Student: The target is the 1,2-dihydroxy-3-keto-5-methylthiopentene dioxygenase homolog from Ascarididae.

Target sequence: MHAWQMERYACGDRRLPHHVFPPKILTPDQLHTLTGVVYYKVDIDDPNALKKRLSKVKSERNVSSSDIFQINSSFPDFEQKLEELYEPVVKDEDSVYLIMEGSAYYDVEKEEDDWIRINVEKGDLLVIPKGLPHRFTVTPKVHVFKNSSFTEKQ

Starting nanobody: QVKLQESGGGLVQPGESLTLSCAVSVRIDNFLLLGWYRQAPGKQREMVASIFFSGNANYLDSVKGRFTVSRDNTKNTVKLQMNSLKPEDTAIYYCNAISIRILEAIEYWGQGTQVTVSS

The predicted pose of the binder on its target:
Amino acid sequence: MHAWQMERYACGDRRLPHHVFPPKILTPDQLHTLTGVVYYKVDIDDPNALKKRLSKVKSERNVSSSDIFQINSSFPDFEQKLEELYEPVVKDEDSVYLIMEGSAYYDVEKEEDDWIRINVEKGDLLVIPKGLPHRFTVTPKVHVFKNSSFTEKQ
Amino acid sequence: QVKLQESGGGLVQPGESLTLSCAVSVRIDNFLLLGWYRQAPGKQREMVASIFFSGNANYLDSVKGRFTVSRDNTKNTVKLQMNSLKPEDTAIYYCNAISIRILEAIEYWGQGTQVTVSS
Repeated sequence: MHAWQMERYACGDRRLPHHVFPPKILTPDQLHTLTGVVYYKVDIDDPNALKKRLSKVKSERNVSSSDIFQINSSFPDFEQKLEELYEPVVKDEDSVYLIMEGSAYYDVEKEEDDWIRINVEKGDLLVIPKGLPHRFTVTPKVHVFKNSSFTEKQ
Repeated sequence: QVKLQESGGGLVQPGESLTLSCAVSVRIDNFLLLGWYRQAPGKQREMVASIFFSGNANYLDSVKGRFTVSRDNTKNTVKLQMNSLKPEDTAIYYCNAISIRILEAIEYWGQGTQVTVSS
């Protein structure tokens, strides 16, 4: 997982890094302090480590439902779906995302027009707090992206 | 309830091939991992092959190059092609699946199928 300050009013391909110059890279602790976003690394390739890490995250949360999302660059509606997903959303509950395949950007708006871009890949788990505007796109080289999303009890 | 049913085991001579099949009672495109474990008499159960949702596979070193795991999401089946079988491959072979639901990794097991390679 890598996170950075985005340039204001970024132009061109939304799937480029769009970091400020020189780059301002954020640690997981800095990301949490600035935005409330929580990060966990999950060793998704090791079943025992996977179970242990998920059990710890579950003990901290009251998750009531889950869903699986997938997008594939070979599907005819790929570009339309990416455009829809880039529209910022604000949720009334915390959102938990576990990345199972591919890589993506989750952007969070810490202040009006002030975005942090979070690059996630397989084995990354993000918690985006309720009320924090966020948007999604995939990285330029991705062919298939898949995550599990989890919703806390309302 | 998820059910896993193995088939294709049997008695063979060294150097022969077998194909194991695992039928899954639900769609497998949502499982994280599918695979095969084996247990020989007096030994602990060991992972033989696993395959991720993406199609990436991992193998026990002693079977690499001889065994191939595959999945068919349309038929909800997982297969293990076993070539160049050796007496040391004699074991009960178990189908295994892992799903993630509500931040929990859930494991499912089949009943097992016997593979015997005569010495």

Tutor: Every structure and outcome here is a model's prediction, with no binding measured.

Student: What does F52L do in the binder's CDR2, numbering each chain sequentially?

Tutor: It is predicted to bind more tightly and becomes the parent. Phe52 lies against target Ile44, whereas Leu52 meets target Glu101. Binder Phe53 and Ser54 now hydrogen-bond to that glutamate instead of just resting on it, so the smaller side chain may let the loop settle.

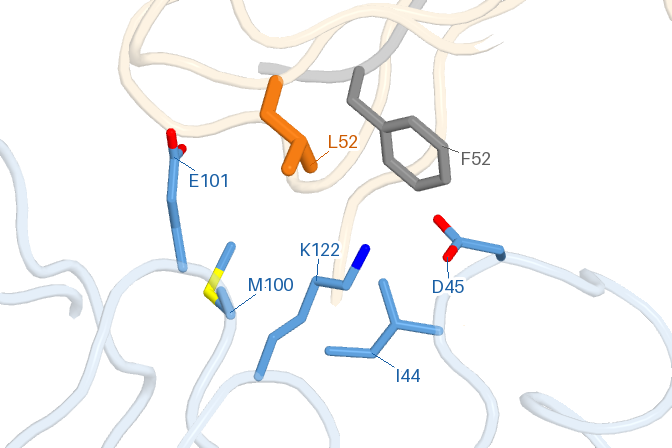
F52L near target Ile44 and Glu101, with the old side chain gray, the new one orange and target residues blue. Each close-up shows one of several predicted models, with close polar atoms joined by dashes; the text goes by what most predictions agree on, which may be fewer bonds.

Student: And N56R in the same loop?

Tutor: That variant is less likely to bind, by the model, so the parent stays. Neither side chain keeps a stable hold on the target, leaving the loss unexplained.

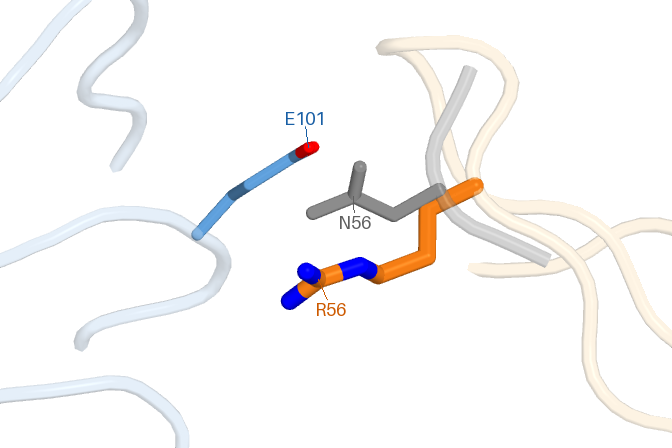
N56R with target Glu101.

Student: What about I102L in CDR3?

Tutor: Predicted binding tightens, and the mutation is kept. Ile102 touches target Val63 and makes a backbone hydrogen bond to target Lys58. Leucine retains these, adding packing with target Ser64 and Ser65 and a backbone bond to Ser66. Moving the branch farther from the backbone probably helps the loop lie along this strand.

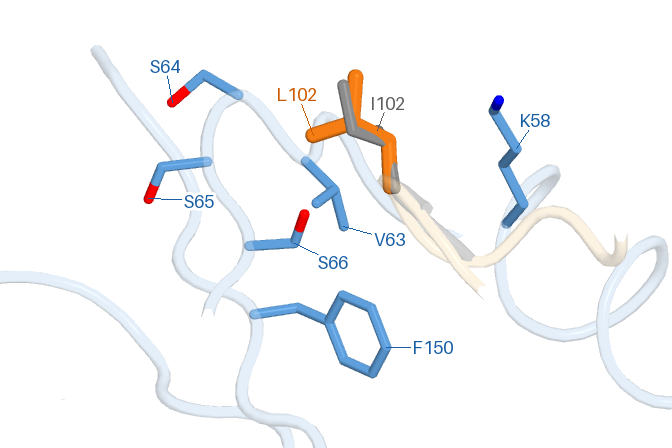
I102L beside target Lys58 and Val63 through Ser66.

Student: How does L32V fare in CDR1?

Tutor: Predicted binding is about the same, so the parent keeps leucine. Either hydrophobic side chain reaches target Ile44 and Met100. Binder Asn30 slips off target Ile68, at no apparent net cost.

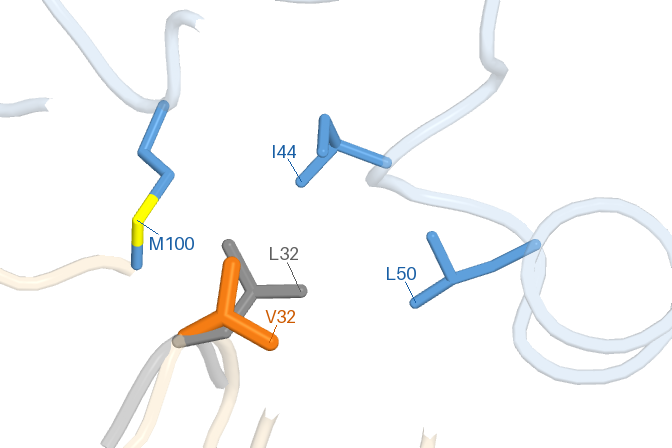
L32V among target Ile44, Leu50 and Met100.

Student: What if N30K, L33F and A105P come together?

Tutor: The combination is predicted to bind more weakly and is dropped. Lys30 only grazes target Ile68, where asparagine packs, and Phe33 loses leucine's faint touch on target Ile44. Pro105 adds target Leu54 to alanine's contacts with Leu50 and Lys51. Binder Phe31 gains a backbone bond to target Lys146, but binder Leu102 loses its bond to target Lys58. No single mutation can be blamed.

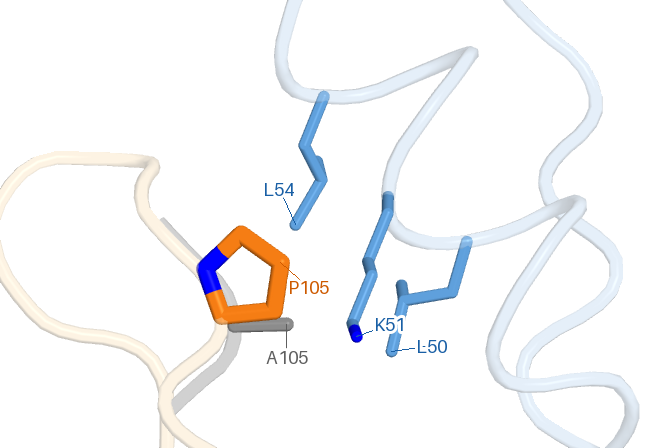
A105P with target Leu50, Lys51 and Leu54.

Student: And L102R?

Tutor: By the model, binding is less likely, and leucine stays. Arginine still meets target Val63 and Ser64 but gives up Ser65 and the backbone bonds to target Lys58 and Ser66. A long, charged side chain seems to sit less well along the strand.

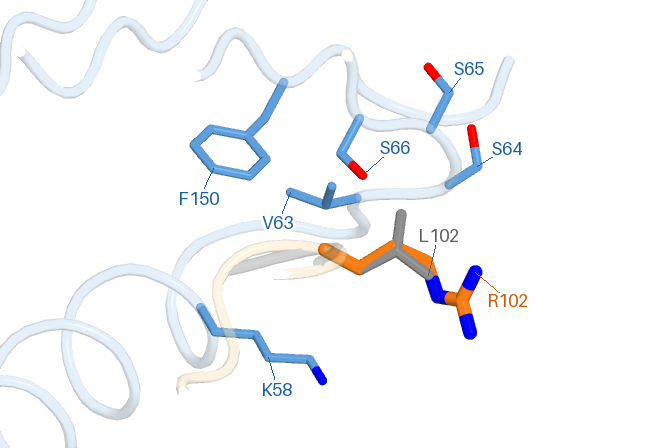
L102R beside target Lys58 and Val63 through Ser66.

Student: What happens with L33W in CDR1?

Tutor: It is predicted to bind more weakly, so it is set aside. Leucine brushes target Ile44, while tryptophan finds no lasting partner. So small a contact change explains little, though the bulky ring might disturb the binder's own loop.

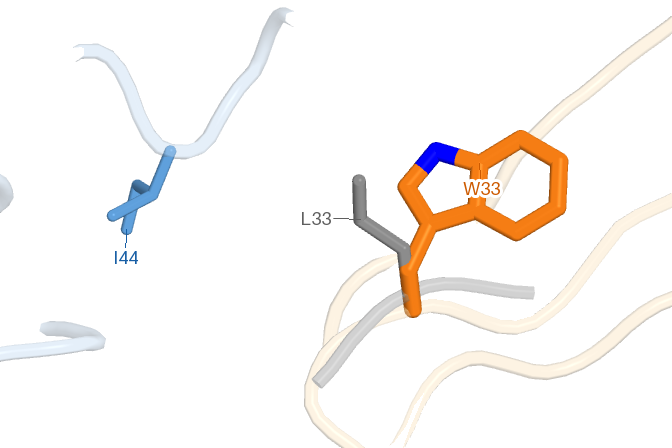
L33W with target Ile44.

Student: What about L103F in CDR3?

Tutor: This variant is far less likely to bind, by the model, and the parent stands. Leu103 nestles among target Val57, Lys58, Val63 and Phe150. With phenylalanine the binder cannot be placed reliably, so its contacts are unknown. The rigid ring may not fit this largely hydrophobic hollow.

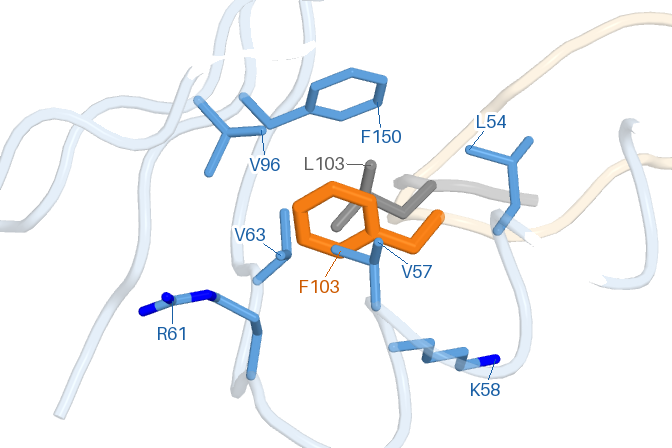
L103F among target Val57, Lys58, Val63 and Phe150.

Student: And L32W?

Tutor: Predicted binding is much weaker, and the mutation is discarded. Tryptophan loses leucine's hold on target Ile44 and Met100, and binder Asp29 loses its backbone bond to target Lys146. Binder Leu52 shifts from target Glu101 to Asp45, while binder Phe31 and Leu33 find new partners. The bulk apparently forces a different pose.

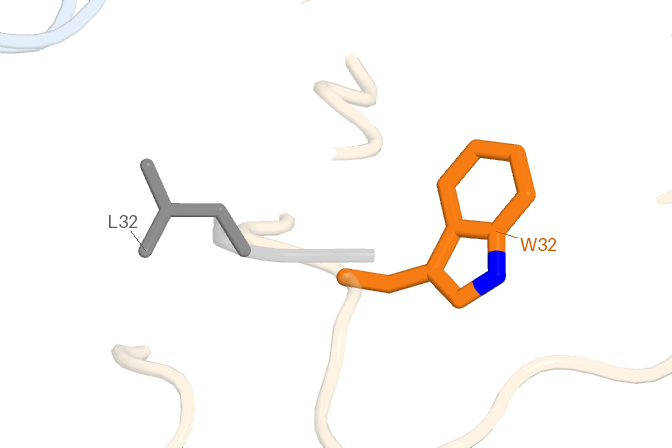
L32W, with the old binder laid onto the new pose and no target residue near enough to draw.

Student: How about a round with L102E, L103R and E104D?

Tutor: The model makes binding far less likely, so none is kept. The parent's leucines cover the patch around target Val63, and its Glu104 forms a salt bridge with target Lys58. The variant has no trustworthy placement. Burying charges there is plausibly costly, but the effects cannot be separated.

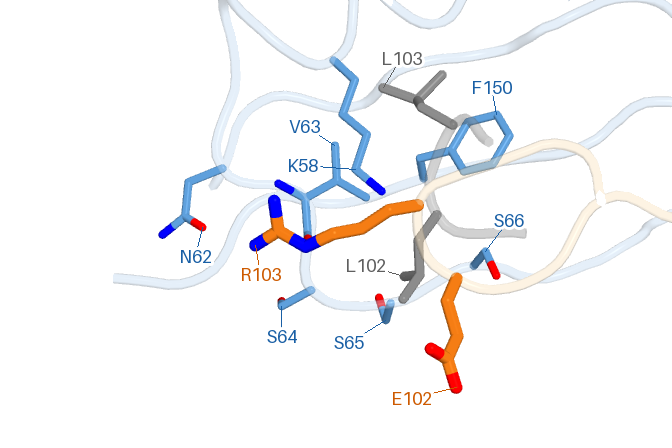
L103R and L102E laid onto the parent's pose, near target Lys58, Val63 and Phe150.

Student: What does R101L do in that loop?

Tutor: Predicted binding is essentially unchanged, and arginine remains. Both residues merely skim target Ser66 and Phe150, which may be why removing the charge matters little.

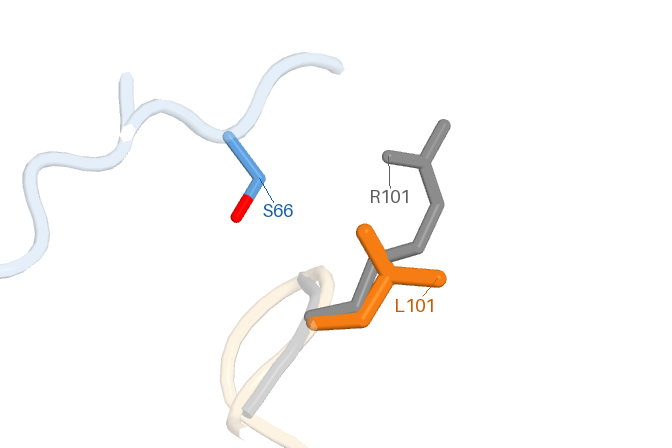
R101L with target Ser66.

Student: And L102S?

Tutor: Weaker binding is predicted, so the parent holds. Serine keeps the backbone bond to target Ser66 but loses the bond to target Lys58 and leucine's packing along Val63 to Ser65. Binder Leu103 also leaves target Val57, suggesting that Leu102 helps seat its neighbor.

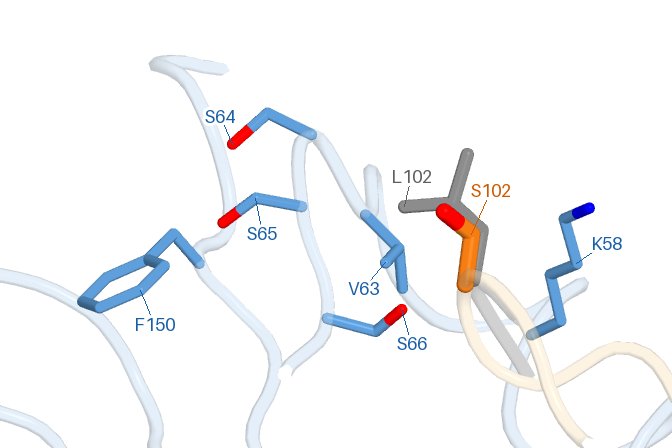
L102S beside target Lys58 and Val63 through Ser66.

Student: What about N30R in CDR1?

Tutor: It is about as likely to bind as the parent, by the model, and is not adopted. Arginine loosens asparagine's contact with target Ile68, while binder Phe31 gains a backbone bond to target Lys146. These changes may cancel.

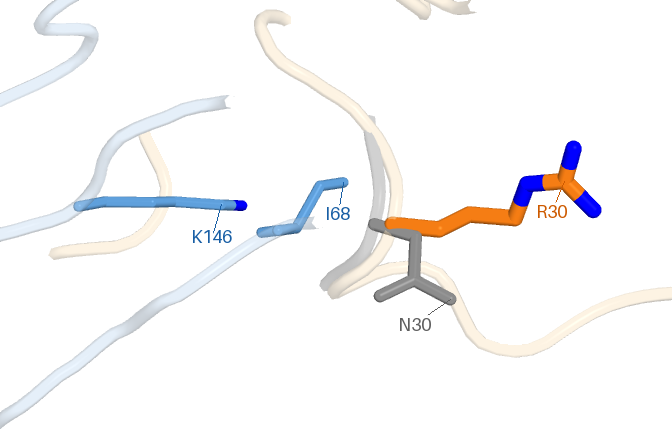
N30R with target Ile68 and Lys146.

Student: How does L103W fare?

Tutor: It is predicted to bind far more weakly, and leucine stays. No dependable pose emerges to replace leucine's fit against target Val57, Val63 and Phe150. As with phenylalanine, this suggests that shape matters here as well as hydrophobicity.

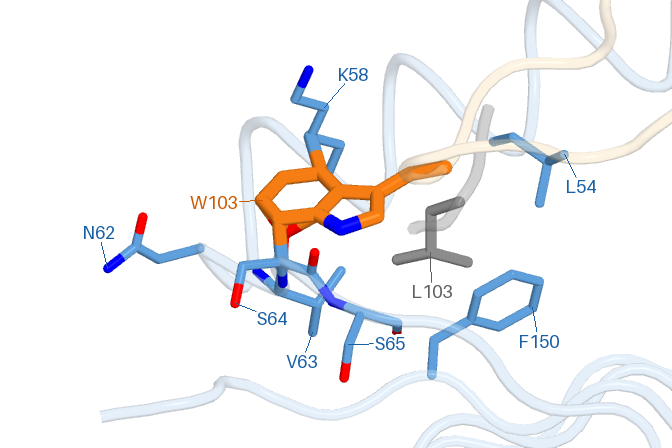
L103W among target Leu54, Lys58, Val63 and Phe150.

Student: And I100V, also in CDR3?

Tutor: This one is more likely to bind, by the model, and becomes the parent. Valine keeps isoleucine's contacts with target Leu54 and Phe150 and adds Leu98. Being shorter, it may settle deeper into this hydrophobic patch.

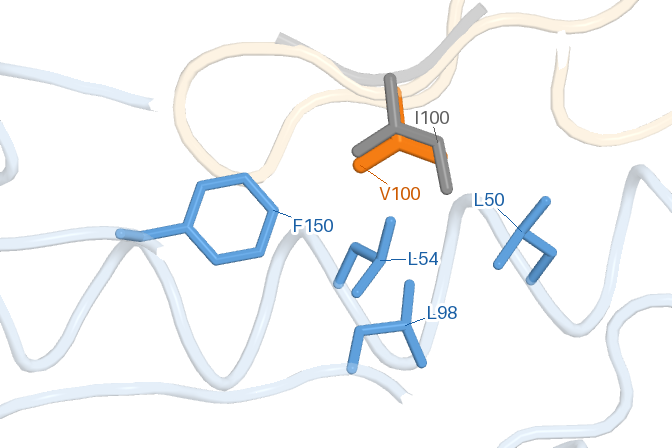
I100V among target Leu54, Leu98 and Phe150.

Student: What comes of combining L32V, F53L, N58R and E107D?

Tutor: Tighter binding is predicted, and all four carry forward. Val32 keeps target Ile44 and Met100. Leu53 rests on target Met100 and Glu101, whereas phenylalanine lies on Gln70 and Val144. Arg58 turns a glancing contact with target Asp45 into a salt bridge, and Asp107 preserves the bridge to target Lys51 with less packing.

Binder Asp29 also gains a bridge to target Lys146, and binder Leu33 meets target Asp45 and Pro47, although CDR2's hydrogen bonds to target Glu101 disappear. Better charge pairing may contribute, but only L32V has appeared alone, with little effect.

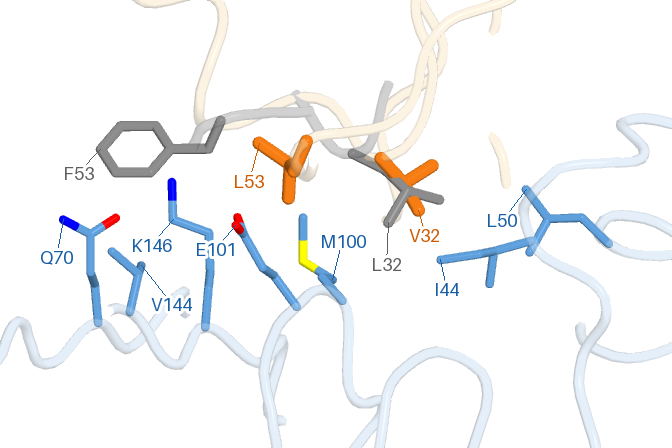
F53L and L32V with target Ile44, Gln70, Met100, Glu101 and Val144.

Student: And V32I, L33P and R101K together?

Tutor: That design is predicted to bind much more weakly and is dropped. Ile32 keeps target Met100 but loses Ile44, Pro33 abandons target Asp45 and Pro47, and Lys101 stays peripheral. Hydrogen bonds to target Glu101 return, yet binder Asp29 loses its salt bridge and binder Leu52 leaves target Ile44 and Asp45. Proline may distort the backbone, though this round does not isolate it.

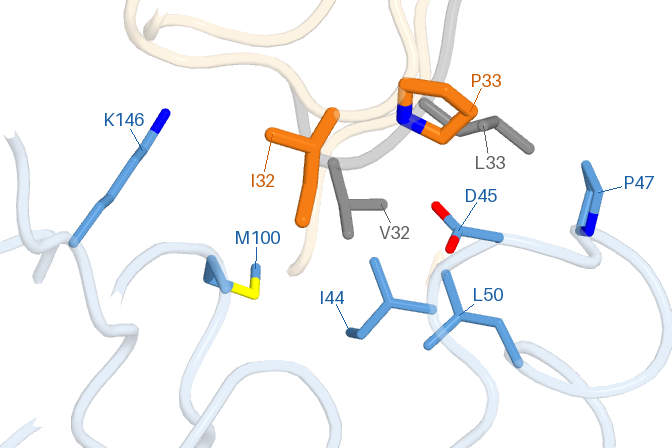
V32I and L33P near target Ile44, Asp45, Pro47 and Met100.

Student: What about L52H, R58K and V100I?

Tutor: Binding is more likely, by the model, making this the new parent. His52 keeps leucine's contacts with target Ile44, Asp45 and Lys122, and its polar ring hydrogen-bonds to the backbone of target Met100. Binder Lys58 touches target Asp45 without arginine's salt bridge, and Ile100 trades target Leu98 for Leu50.

Binder Asn30 and Ser54 gain hydrogen bonds to target Lys146 and Lys122, respectively, while binder Asp29 loses its bridge. The new bonds may outweigh the losses, but no mutation earns sole credit, least of all the return to isoleucine, since valine does better in the isolated comparison.

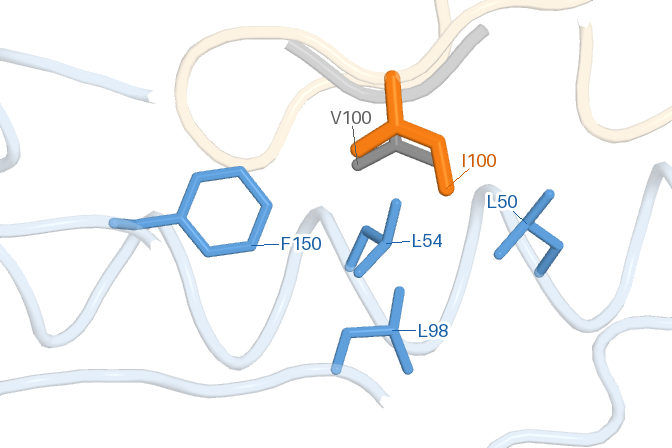
V100I among target Leu50, Leu54, Leu98 and Phe150.

Student: Which design is best overall?

Tutor: This latest parent, which has a confidently modelled interface and is predicted to bind far more tightly than the start. It carries L32V, F52H, F53L, N58K, I102L and E107D.

Final sequence: QVKLQESGGGLVQPGESLTLSCAVSVRIDNFVLLGWYRQAPGKQREMVASIHLSGNAKYLDSVKGRFTVSRDNTKNTVKLQMNSLKPEDTAIYYCNAISIRLLEAIDYWGQGTQVTVSS

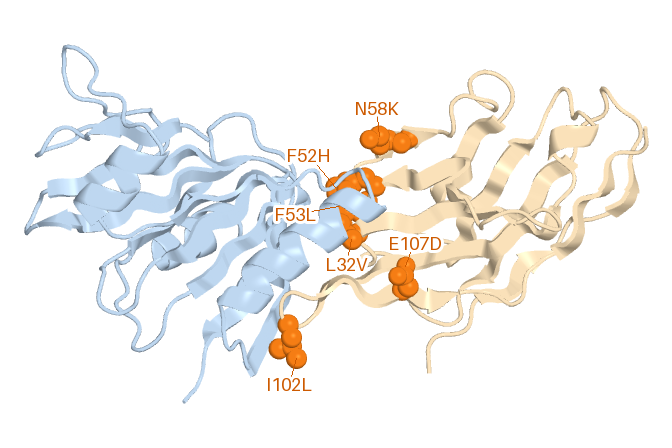
The final complex, with the target pale blue, the binder pale orange and side chains that differ from the start as orange spheres.

Student: So what does this target want from a binder?

Tutor: The predictions favor aliphatic side chains in CDR3: valine or isoleucine at 100 against target Leu54 and Phe150, leucine at 102 with its backbone bonded to target Lys58 and Ser66, and leucine at 103 among target Val57, Val63 and Phe150. In CDR1, valine or leucine at 32 covers target Ile44 and Met100.

Around these, the favored designs place an acidic residue at 107 by target Lys51, leucine or histidine at 52, and a basic residue at 58 by target Asp45, although the histidine and the basic residue are supported only in combinations. Binder positions 30 and 101 appear more tolerant. The predictions argue against aromatic rings at 103, tryptophan at 32 or 33, arginine at 56, and arginine or serine at 102, and less conclusively against proline at 33 or charges at both 102 and 103.